# Recognition of the flagellar protein FlaF by a nanobody

The target is FlaF, a flagellar protein from Methylobacterium. The site is a largely helical surface that mixes hydrophobic and charged side chains, with adjoining loops.

Target sequence: MSYGASAYARVAQTALSPREAEAAVLIKAAGRLQTIQEDWQNQSGALNEALNFNQKVWTIIAGAATAPESQLPIEIKTSIAELSTFVFKRMIDTMIDPKAEKLSALININHQIAAGLRT

Starting nanobody: QVQLVETGGGLVQAGGSLRLSCAASGNIPSFIWAGWFRQAPGKQRELVAAIFGDGDTKYADSVKGRFTISRDNTKGSVYLQMNSLKPEDTAVYYCAAPIPDVSGDIQQYWGRGTQVTVSS

Here is the predicted structure of the unmutated complex.
């Protein structure tokens, strides 16, 4: 059924929207941090790479949401700017003074934002 | 198209001072952060100092009290004042900042680095 094949292609394009892609990358970044947190003694050597990956993800999200062209309400733009500032400060603080417990907030925030992007 | 250029490195005796500058070839938005990293021979690149859009700063423990990061919003430049330099501070120093491209995508950019050598 040729119509059915075209419908599947359109559904796949819709399912891979930019918001779903952002959610998936946020979850991946959290997973890398969580692996390090859970096996700190053996995995803390990978910490800076995992933090840099999370920083790149958040730079993209914050940039898109706060861009002058963004149609988001000003209070939402402000909230995203404040949240991303916290994320960047926690990442920098963790690079300077590495401790496994500092990763918990980053992991939790990524999961919560990813869940919001999917609804 | 955006390029970060570090200047101000050089050879200095222990106890001396240097001021590093980082200039961008375009506008740098102040809403994210900018920072200085360093890499000594045979070691991993490490964060030295960062400054955020709200003016808050963070420093590695090894440089606290000796280094000061600052920003000139008029020029879009970032500075690192390094006082009481030690031979352990010898490294290539890089500035880094997330900078939007023309399409609005933000990428983290690195400069080419400037050598700082502290003799004992």
């Amino acid at each position: 059924m040729s119509y059915g094949a075209s419908a599947y292609a359109r559904v796949a394009q819709t399912a891979l929207s930019p918001r779903e892609a952002e959610a998936a990358v946020l979850i991946k970044a959290a997973g890398r941090l969580q692996t390090i947190q859970e096996d700190w003694q053996n995995q803390s050597g990978a910490l800076n790479e995992a933090l840099n990956f999370n920083q790149k993800v958040w730079t993209i999200i914050a940039g898109a949401a706060t861009a002058p062209e963004s149609q988001l309400p000003i209070e939402i733009k402000t909230s995203i700017a404040e949240l991303s500032t916290f994320v960047f400060k926690r990442m920098i603080d963790t690079m300077i003074d590495p401790k496994a417990e500092k990763l918990s907030a980053l992991i939790n925030i990524n999961h919560q934002i990813a869940a919001g992007l999917r609804t | 198209q955006v390029q970060l250029v570090e200047t101000g490195g050089g050879l200095v005796q222990a106890g001396g001072s240097l001021r590093l500058s980082c200039a961008a070839s375009g506008n740098i938005p102040s809403f994210i952060w900018a920072g200085w990293f360093r890499q000594a021979p045979g070691k991993q690149r490490e964060l030295v100092a960062a400054i955020f859009g709200d003016g808050d700063t963070k420093y590695a423990d090894s440089v606290k009290g000796r280094f000061t990061i600052s920003r000139d919003n008029t020029k879009g430049s970032v500075y690192l004042q390094m006082n009481s330099l030690k031979p352990e501070d010898t490294a290539v120093y890089y500035c880094a900042a997330p900078i939007p491209d023309v399409s609005g995508d933000i990428q983290q950019y690195w400069g080419r680095g400037t050598q700082v050598t502290v003799s004992s």

Residues are numbered sequentially along each chain, without an antibody numbering scheme. All structures and effects on binding come from computation, and none has been measured.

At the start, the binder's CDR2 and framework Leu47 cover target Phe88, Lys89, Ile92 and Ile96. Binder Trp33 and Gln108 meet target Gln55, while binder Ile106 lies against target Thr59 and Gly63. Each variant adds mutations to the running best, initially this design.

## P100R and G104H

Neither Pro100 nor Gly104, both in the binder's CDR3, touches the target consistently. When P100R and G104H are applied, predicted binding strengthens, and both are carried forward. Arg100 rests against target Pro68, and His104 lies against target Glu69 and hydrogen-bonds to it. The longer side chains probably bring this target loop within reach, though their contributions cannot be separated.

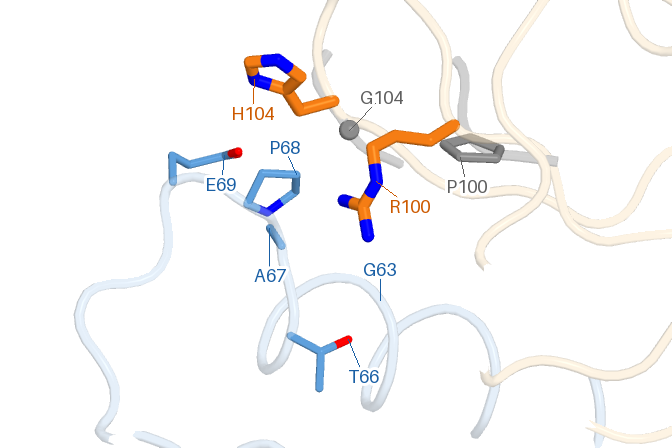
P100R and G104H near target Pro68 and Glu69, with old side chains in gray, new ones in orange and target residues in blue. Only one of the repeated predictions is pictured each time, with dashes for its possible hydrogen bonds; the text goes by what most predictions agree on, which may be fewer bonds.

## F31L and P98A

Phe31 in CDR1 contacts target Ala62, Thr66 and Ala81, and Pro98 in CDR3 contacts target Thr59. Given F31L and P98A, the model would expect essentially unaltered binding, so the running best stands. Neither smaller residue holds a contact, and the nanobody repositions. New interactions, including a hydrogen bond from binder Trp33 to target Gln55, may offset the losses.

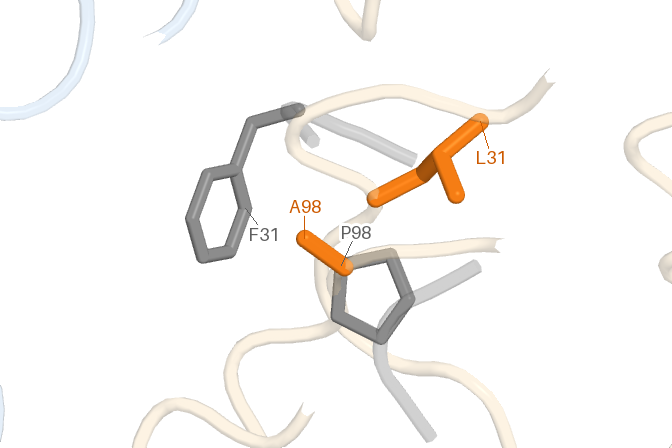
F31L and P98A, with the old binder overlaid on the new pose and no target residue near enough to draw.

## F52M and K58H

In CDR2, Phe52 lies against target Phe88, Lys89 and Ile92, and Lys58 also meets Ile92. F52M with K58H is expected to weaken binding greatly, and the pair is dropped. No reliable complex emerges, so the cause is uncertain, although both mutations alter the cover over target Ile92.

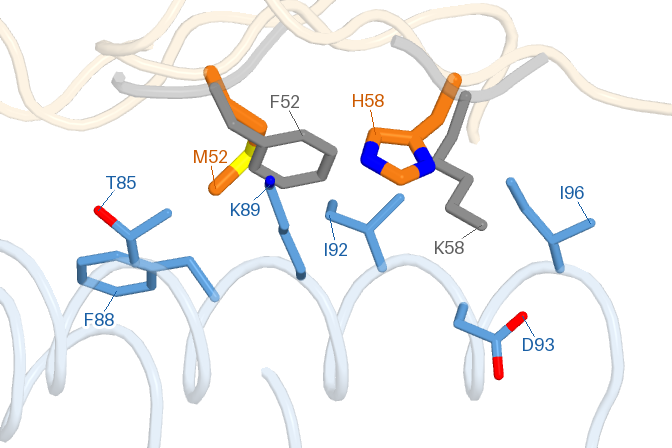
F52M and K58H beside target Phe88, Lys89 and Ile92.

## D56E and D105I

Asp56 in CDR2 forms a salt bridge with target Lys89, while Asp105 in CDR3 has no stable partner. The pair D56E and D105I is classed as enhancing predicted affinity and joins the running best. Glu56 keeps the bridge, and Ile105 stays unengaged. Glutamate's extra reach or the removal of a loop charge might help, but the contacts do not explain the gain.

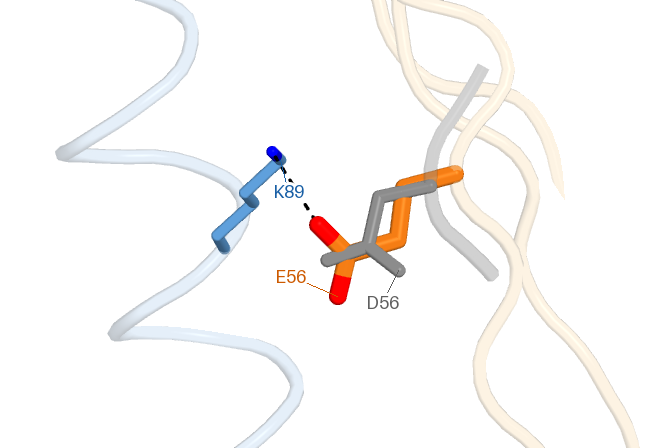
D56E beside target Lys89.

## V102T and Q107D

In CDR3, Val102 makes no lasting contact, and Gln107 grazes target Thr59 and Ile60. Set against the running best, the V102T and Q107D variant is far inferior in predicted binding and is discarded. Thr102 remains free, and Asp107 only brushes target Lys56. Such marginal contacts leave the size of the loss unexplained.

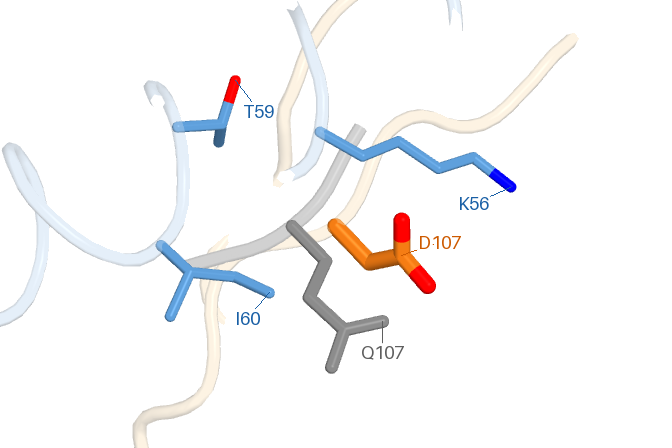
Q107D near target Lys56, Thr59 and Ile60.

## K58Q and I106M

Binder Lys58 touches target Ile92, and binder Ile106 touches target Thr59 and Gly63. With K58Q and I106M applied, binding should weaken according to the model, so neither is kept. Both new residues retain those partners, and Gln58 adds a hydrogen bond to the backbone of target Asp93, while binder Phe31 loses target Ala62. Giving up a positive charge near Asp93, or isoleucine's branched shape, may cost more than the new bond returns.

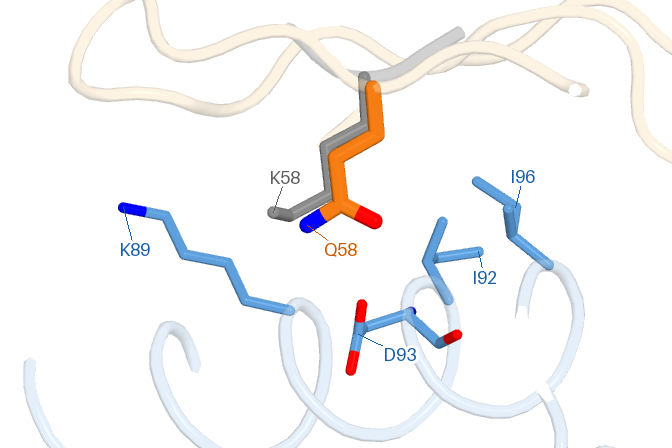
K58Q among target Ile92, Asp93 and Ile96.

## E56Y and R100H

Binder Glu56 pairs with target Lys89, and binder Arg100 now only skims target Ala67 and Pro68. Given E56Y and R100H, the model would expect diminished binding, and the running best stays. Tyr56 lies along Lys89 without a salt bridge, His100 has no regular partner, and binder Ile106 leaves target Gly63. The lost charge pair may contribute, but its effect is not isolated.

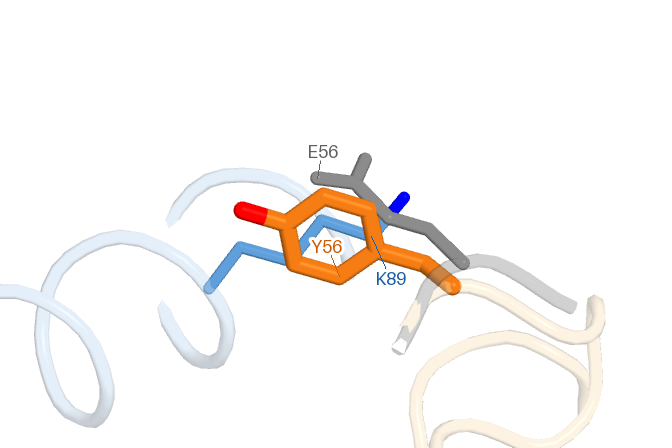
E56Y beside target Lys89.

## F31L and E56K

Binder Phe31 contacts target Ala62 and Thr66, and binder Glu56 bridges to target Lys89. F31L with E56K is expected to weaken binding severely and is set aside. The model cannot place this nanobody with confidence. Since F31L was tolerated earlier alongside P98A, the likelier cause is Lys56, which would confront target Lys89 with a like charge.

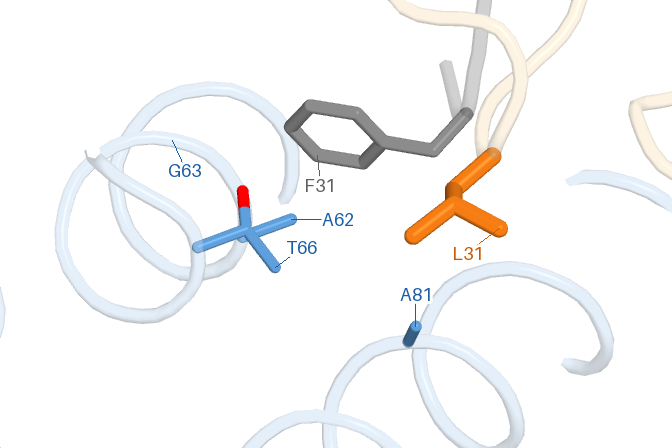
F31L near target Ala62 and Thr66.

## P98L and V102T

In the running best, neither Pro98 nor Val102 of CDR3 has a persistent target contact. P98L with V102T is classed as affinity-enhancing in the prediction, and both are carried forward. Leu98 settles against target Gln55 and Phe88, while Thr102 remains free.

The nanobody also moves. Its Phe31 leaves target Ala62 and Thr66, its Leu47 gains target Met95, and its Lys58 gains target Ile96, although its Asp61 approaches the like-charged target Asp97. Leucine's hydrophobic fit beside Phe88 is a plausible, unisolated source of the gain. The presence of Thr102 here also points to Q107D in the earlier loss.

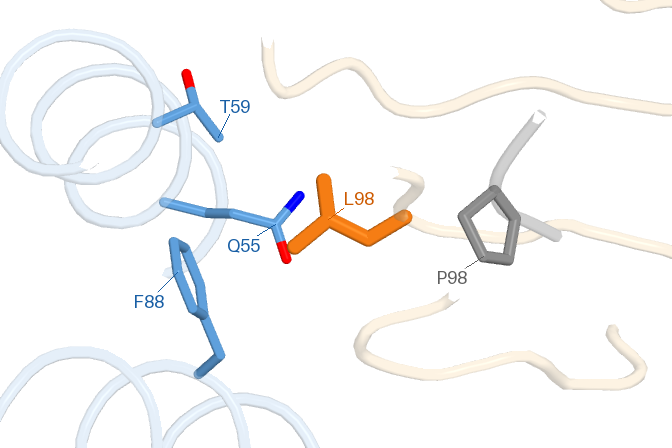
P98L near target Gln55 and Phe88, with the old binder overlaid on the new pose.

## K58W and I106F

Binder Lys58 now touches target Ile96 and forms a salt bridge with target Asp93, while binder Ile106 meets target Thr59 and Ala62. Beside the running best, the K58W and I106F variant proves far inferior in modelled binding and is not retained. It has no dependable binding geometry. Tryptophan cannot form the salt bridge, and either ring might crowd the helices.

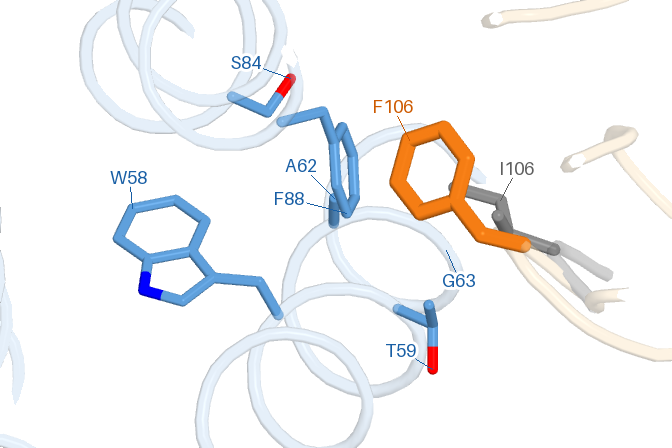
I106F near target Thr59 and Ala62, with the variant overlaid on the earlier design's pose.

## R100F and D101L

In CDR3, Arg100 hydrogen-bonds to target Thr66, and Asp101 is unengaged. When R100F and D101L are applied, predicted binding should persist about unchanged, and the running best remains. Neither new side chain finds a partner, but the backbone of binder Ser103 now bonds to Thr66. The loop can apparently replace the arginine's contribution.

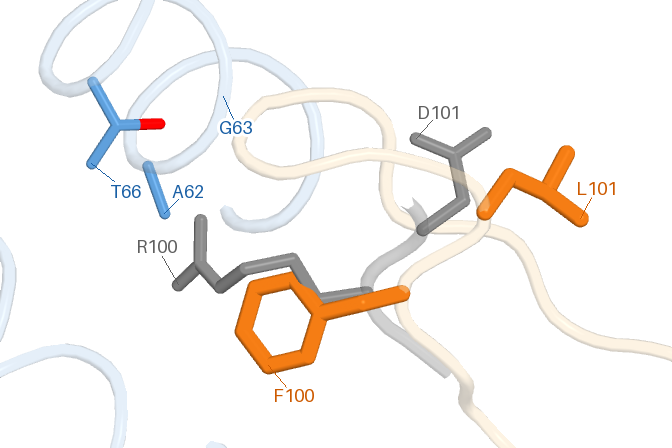
R100F and D101L near target Ala62, Gly63 and Thr66.

## F52N and Y59N

In CDR2, Phe52 covers target Lys89 and Ile92, and Tyr59 lightly touches target Ile96. Given F52N and Y59N, the model would expect sharply diminished binding, so both are dropped. Asn59 keeps the light contact, but Asn52 loses Ile92 and scarcely reaches Lys89. A small polar amide is probably a poor cover for isoleucine and the hydrocarbon stem of lysine.

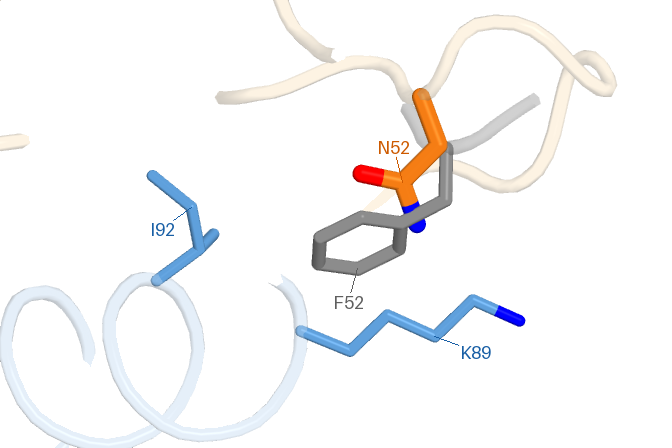
F52N beside target Lys89 and Ile92.

## W33R and L98W

Trp33 in CDR1 hydrogen-bonds to target Gln55 and rests on target Ile92, while binder Leu98 meets target Gln55 and Phe88. W33R with L98W is expected to weaken binding greatly and is discarded. No trustworthy complex is obtained. Placing a charge near Ile92 and adding bulk beside Phe88 are both possible causes.

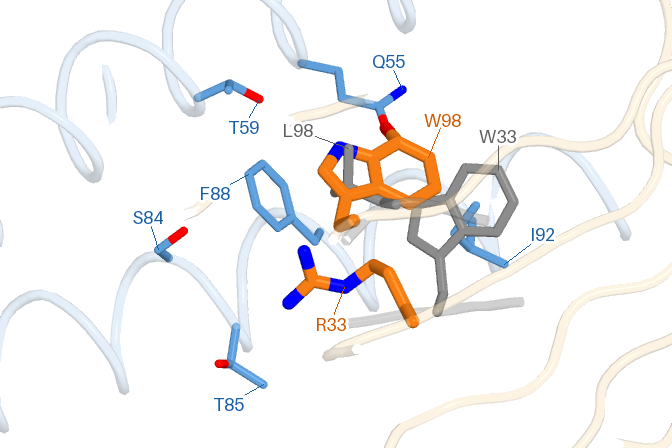
W33R and L98W near target Gln55, Phe88 and Ile92.

## Y59P and L98F

Binder Tyr59 grazes target Ile96, and binder Leu98 sits against target Gln55 and Phe88. The predicted classification of Y59P with L98F is strongly affinity-reducing, and the running best stands. Both positions keep their partners, but binder Trp33 loses its bond to Gln55 and binder Phe37 leaves target Met95. The larger ring may displace its neighbours, or proline may distort the CDR2 strand.

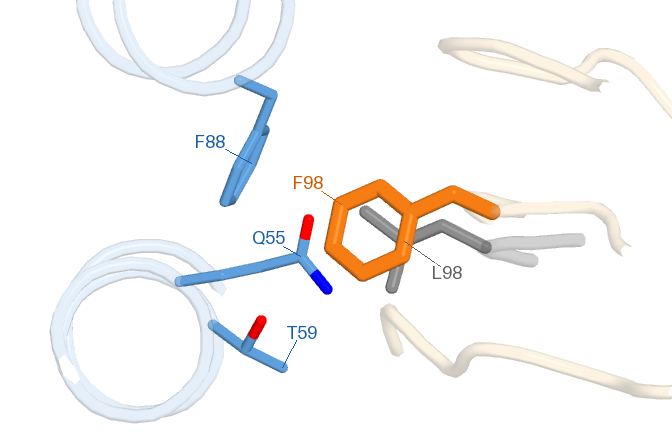
L98F near target Gln55, Thr59 and Phe88.

## L98F and H104I

Binder Leu98 contacts target Gln55 and Phe88, and binder His104 lies on target Ala67 and Pro68. Compared with the running best, the L98F and H104I variant is far inferior in computed binding and is set aside. Phe98 keeps its partners, Ile104 only skims target Thr66 and Ala81, and binder Phe37 again loses target Met95. Every variant with an aromatic residue at 98 fares much worse, which suggests a size limit, though each carries a second mutation.

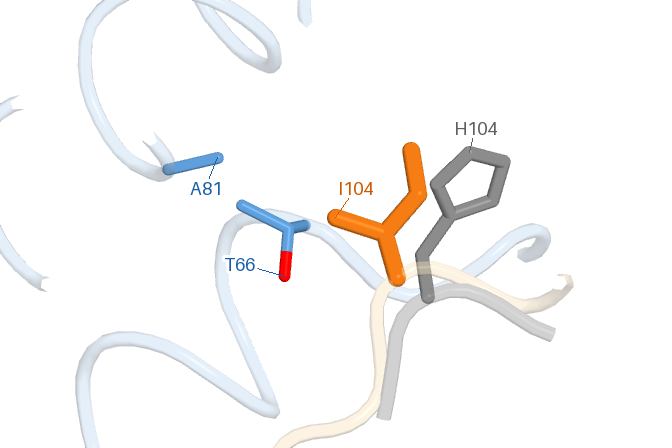
H104I near target Thr66 and Ala81, with the old binder overlaid on the new pose.

## F52L and Y59L

Binder Phe52 rests on target Lys89 and Ile92, with binder Tyr59 at the edge of target Ile96. With F52L and Y59L applied, modelled binding should stay about the same, and the running best is unchanged. The leucines preserve these contacts, although binder Asp54 loses its salt bridge to Lys89. Position 52 thus seems to need hydrophobic cover more than aromaticity. The earlier methionine variant may have suffered from that side chain's flexibility or from K58H.

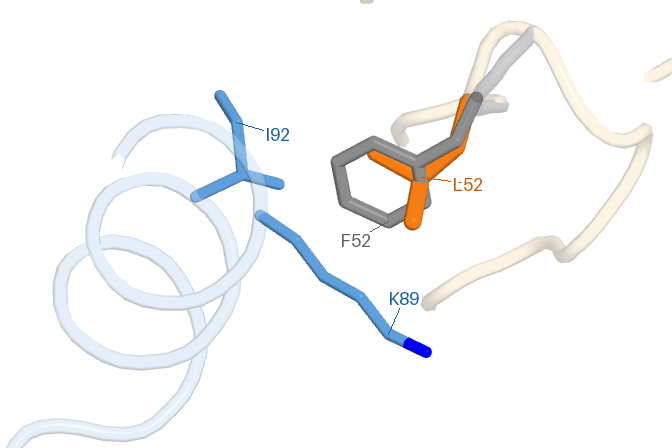
F52L beside target Lys89 and Ile92.

## E56W and H104T

Binder Glu56 bridges to target Lys89, and binder His104 meets target Ala67 and Pro68. Given E56W and H104T, the model would expect roughly unaltered binding, so neither is adopted. Trp56 spreads over target Lys89 and Ile92, and Thr104 keeps Ala67. Broader packing may compensate for the salt bridge, since tyrosine, in the weaker earlier variant, reached only Lys89.

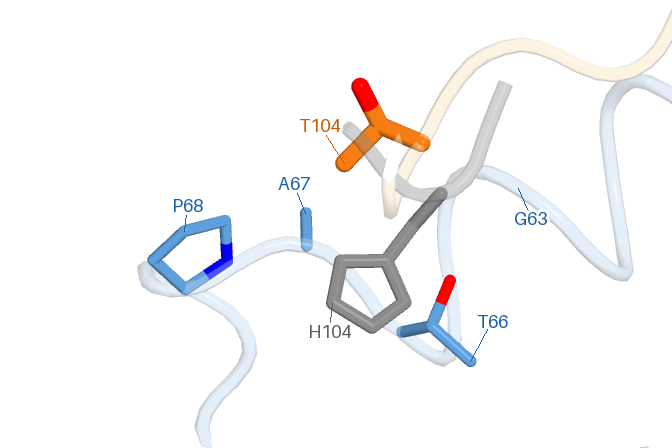
H104T near target Ala67 and Pro68.

## The final design

The best design carries D56E, P98L, P100R, V102T, G104H and D105I. Its predicted binding is far better than that of the starting nanobody, and its interface is modelled with confidence.

Final sequence: QVQLVETGGGLVQAGGSLRLSCAASGNIPSFIWAGWFRQAPGKQRELVAAIFGDGETKYADSVKGRFTISRDNTKGSVYLQMNSLKPEDTAVYYCAALIRDTSHIIQQYWGRGTQVTVSS

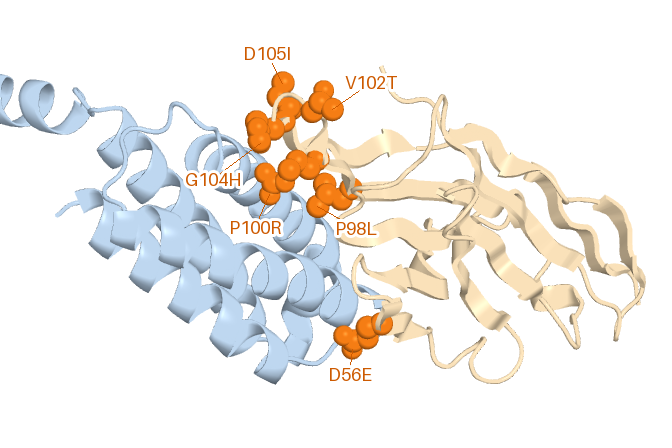
The final complex, with the target in pale blue, the binder in pale orange and the side chains that differ from the start as orange spheres.

## What FlaF wants from a binder

The predictions favor hydrophobic cover over target Phe88, Ile92, Met95 and Ile96, supplied by binder Ile32, Trp33, Phe37 and Leu47, with phenylalanine or leucine at 52 and leucine at 98. Around this core they favor complementary charges: binder Asp54 and Glu56 facing target Lys89, and binder Lys58 facing target Asp93. Every variant replacing Lys58 fares worse, whereas a broad tryptophan can apparently stand in at 56.

Binder Trp33 and Gln108 hydrogen-bond to target Gln55, and binder Ile106 fits against target Thr59 and Ala62. Binder Arg100 and His104 reach target Thr66 to Pro68, where the requirements appear looser.

The predictions disfavor a positive charge at binder position 56, a small polar residue at 52, an aromatic ring at 98 and probably aspartate at 107. Because all mutations were made in pairs, these single-position preferences remain inferences.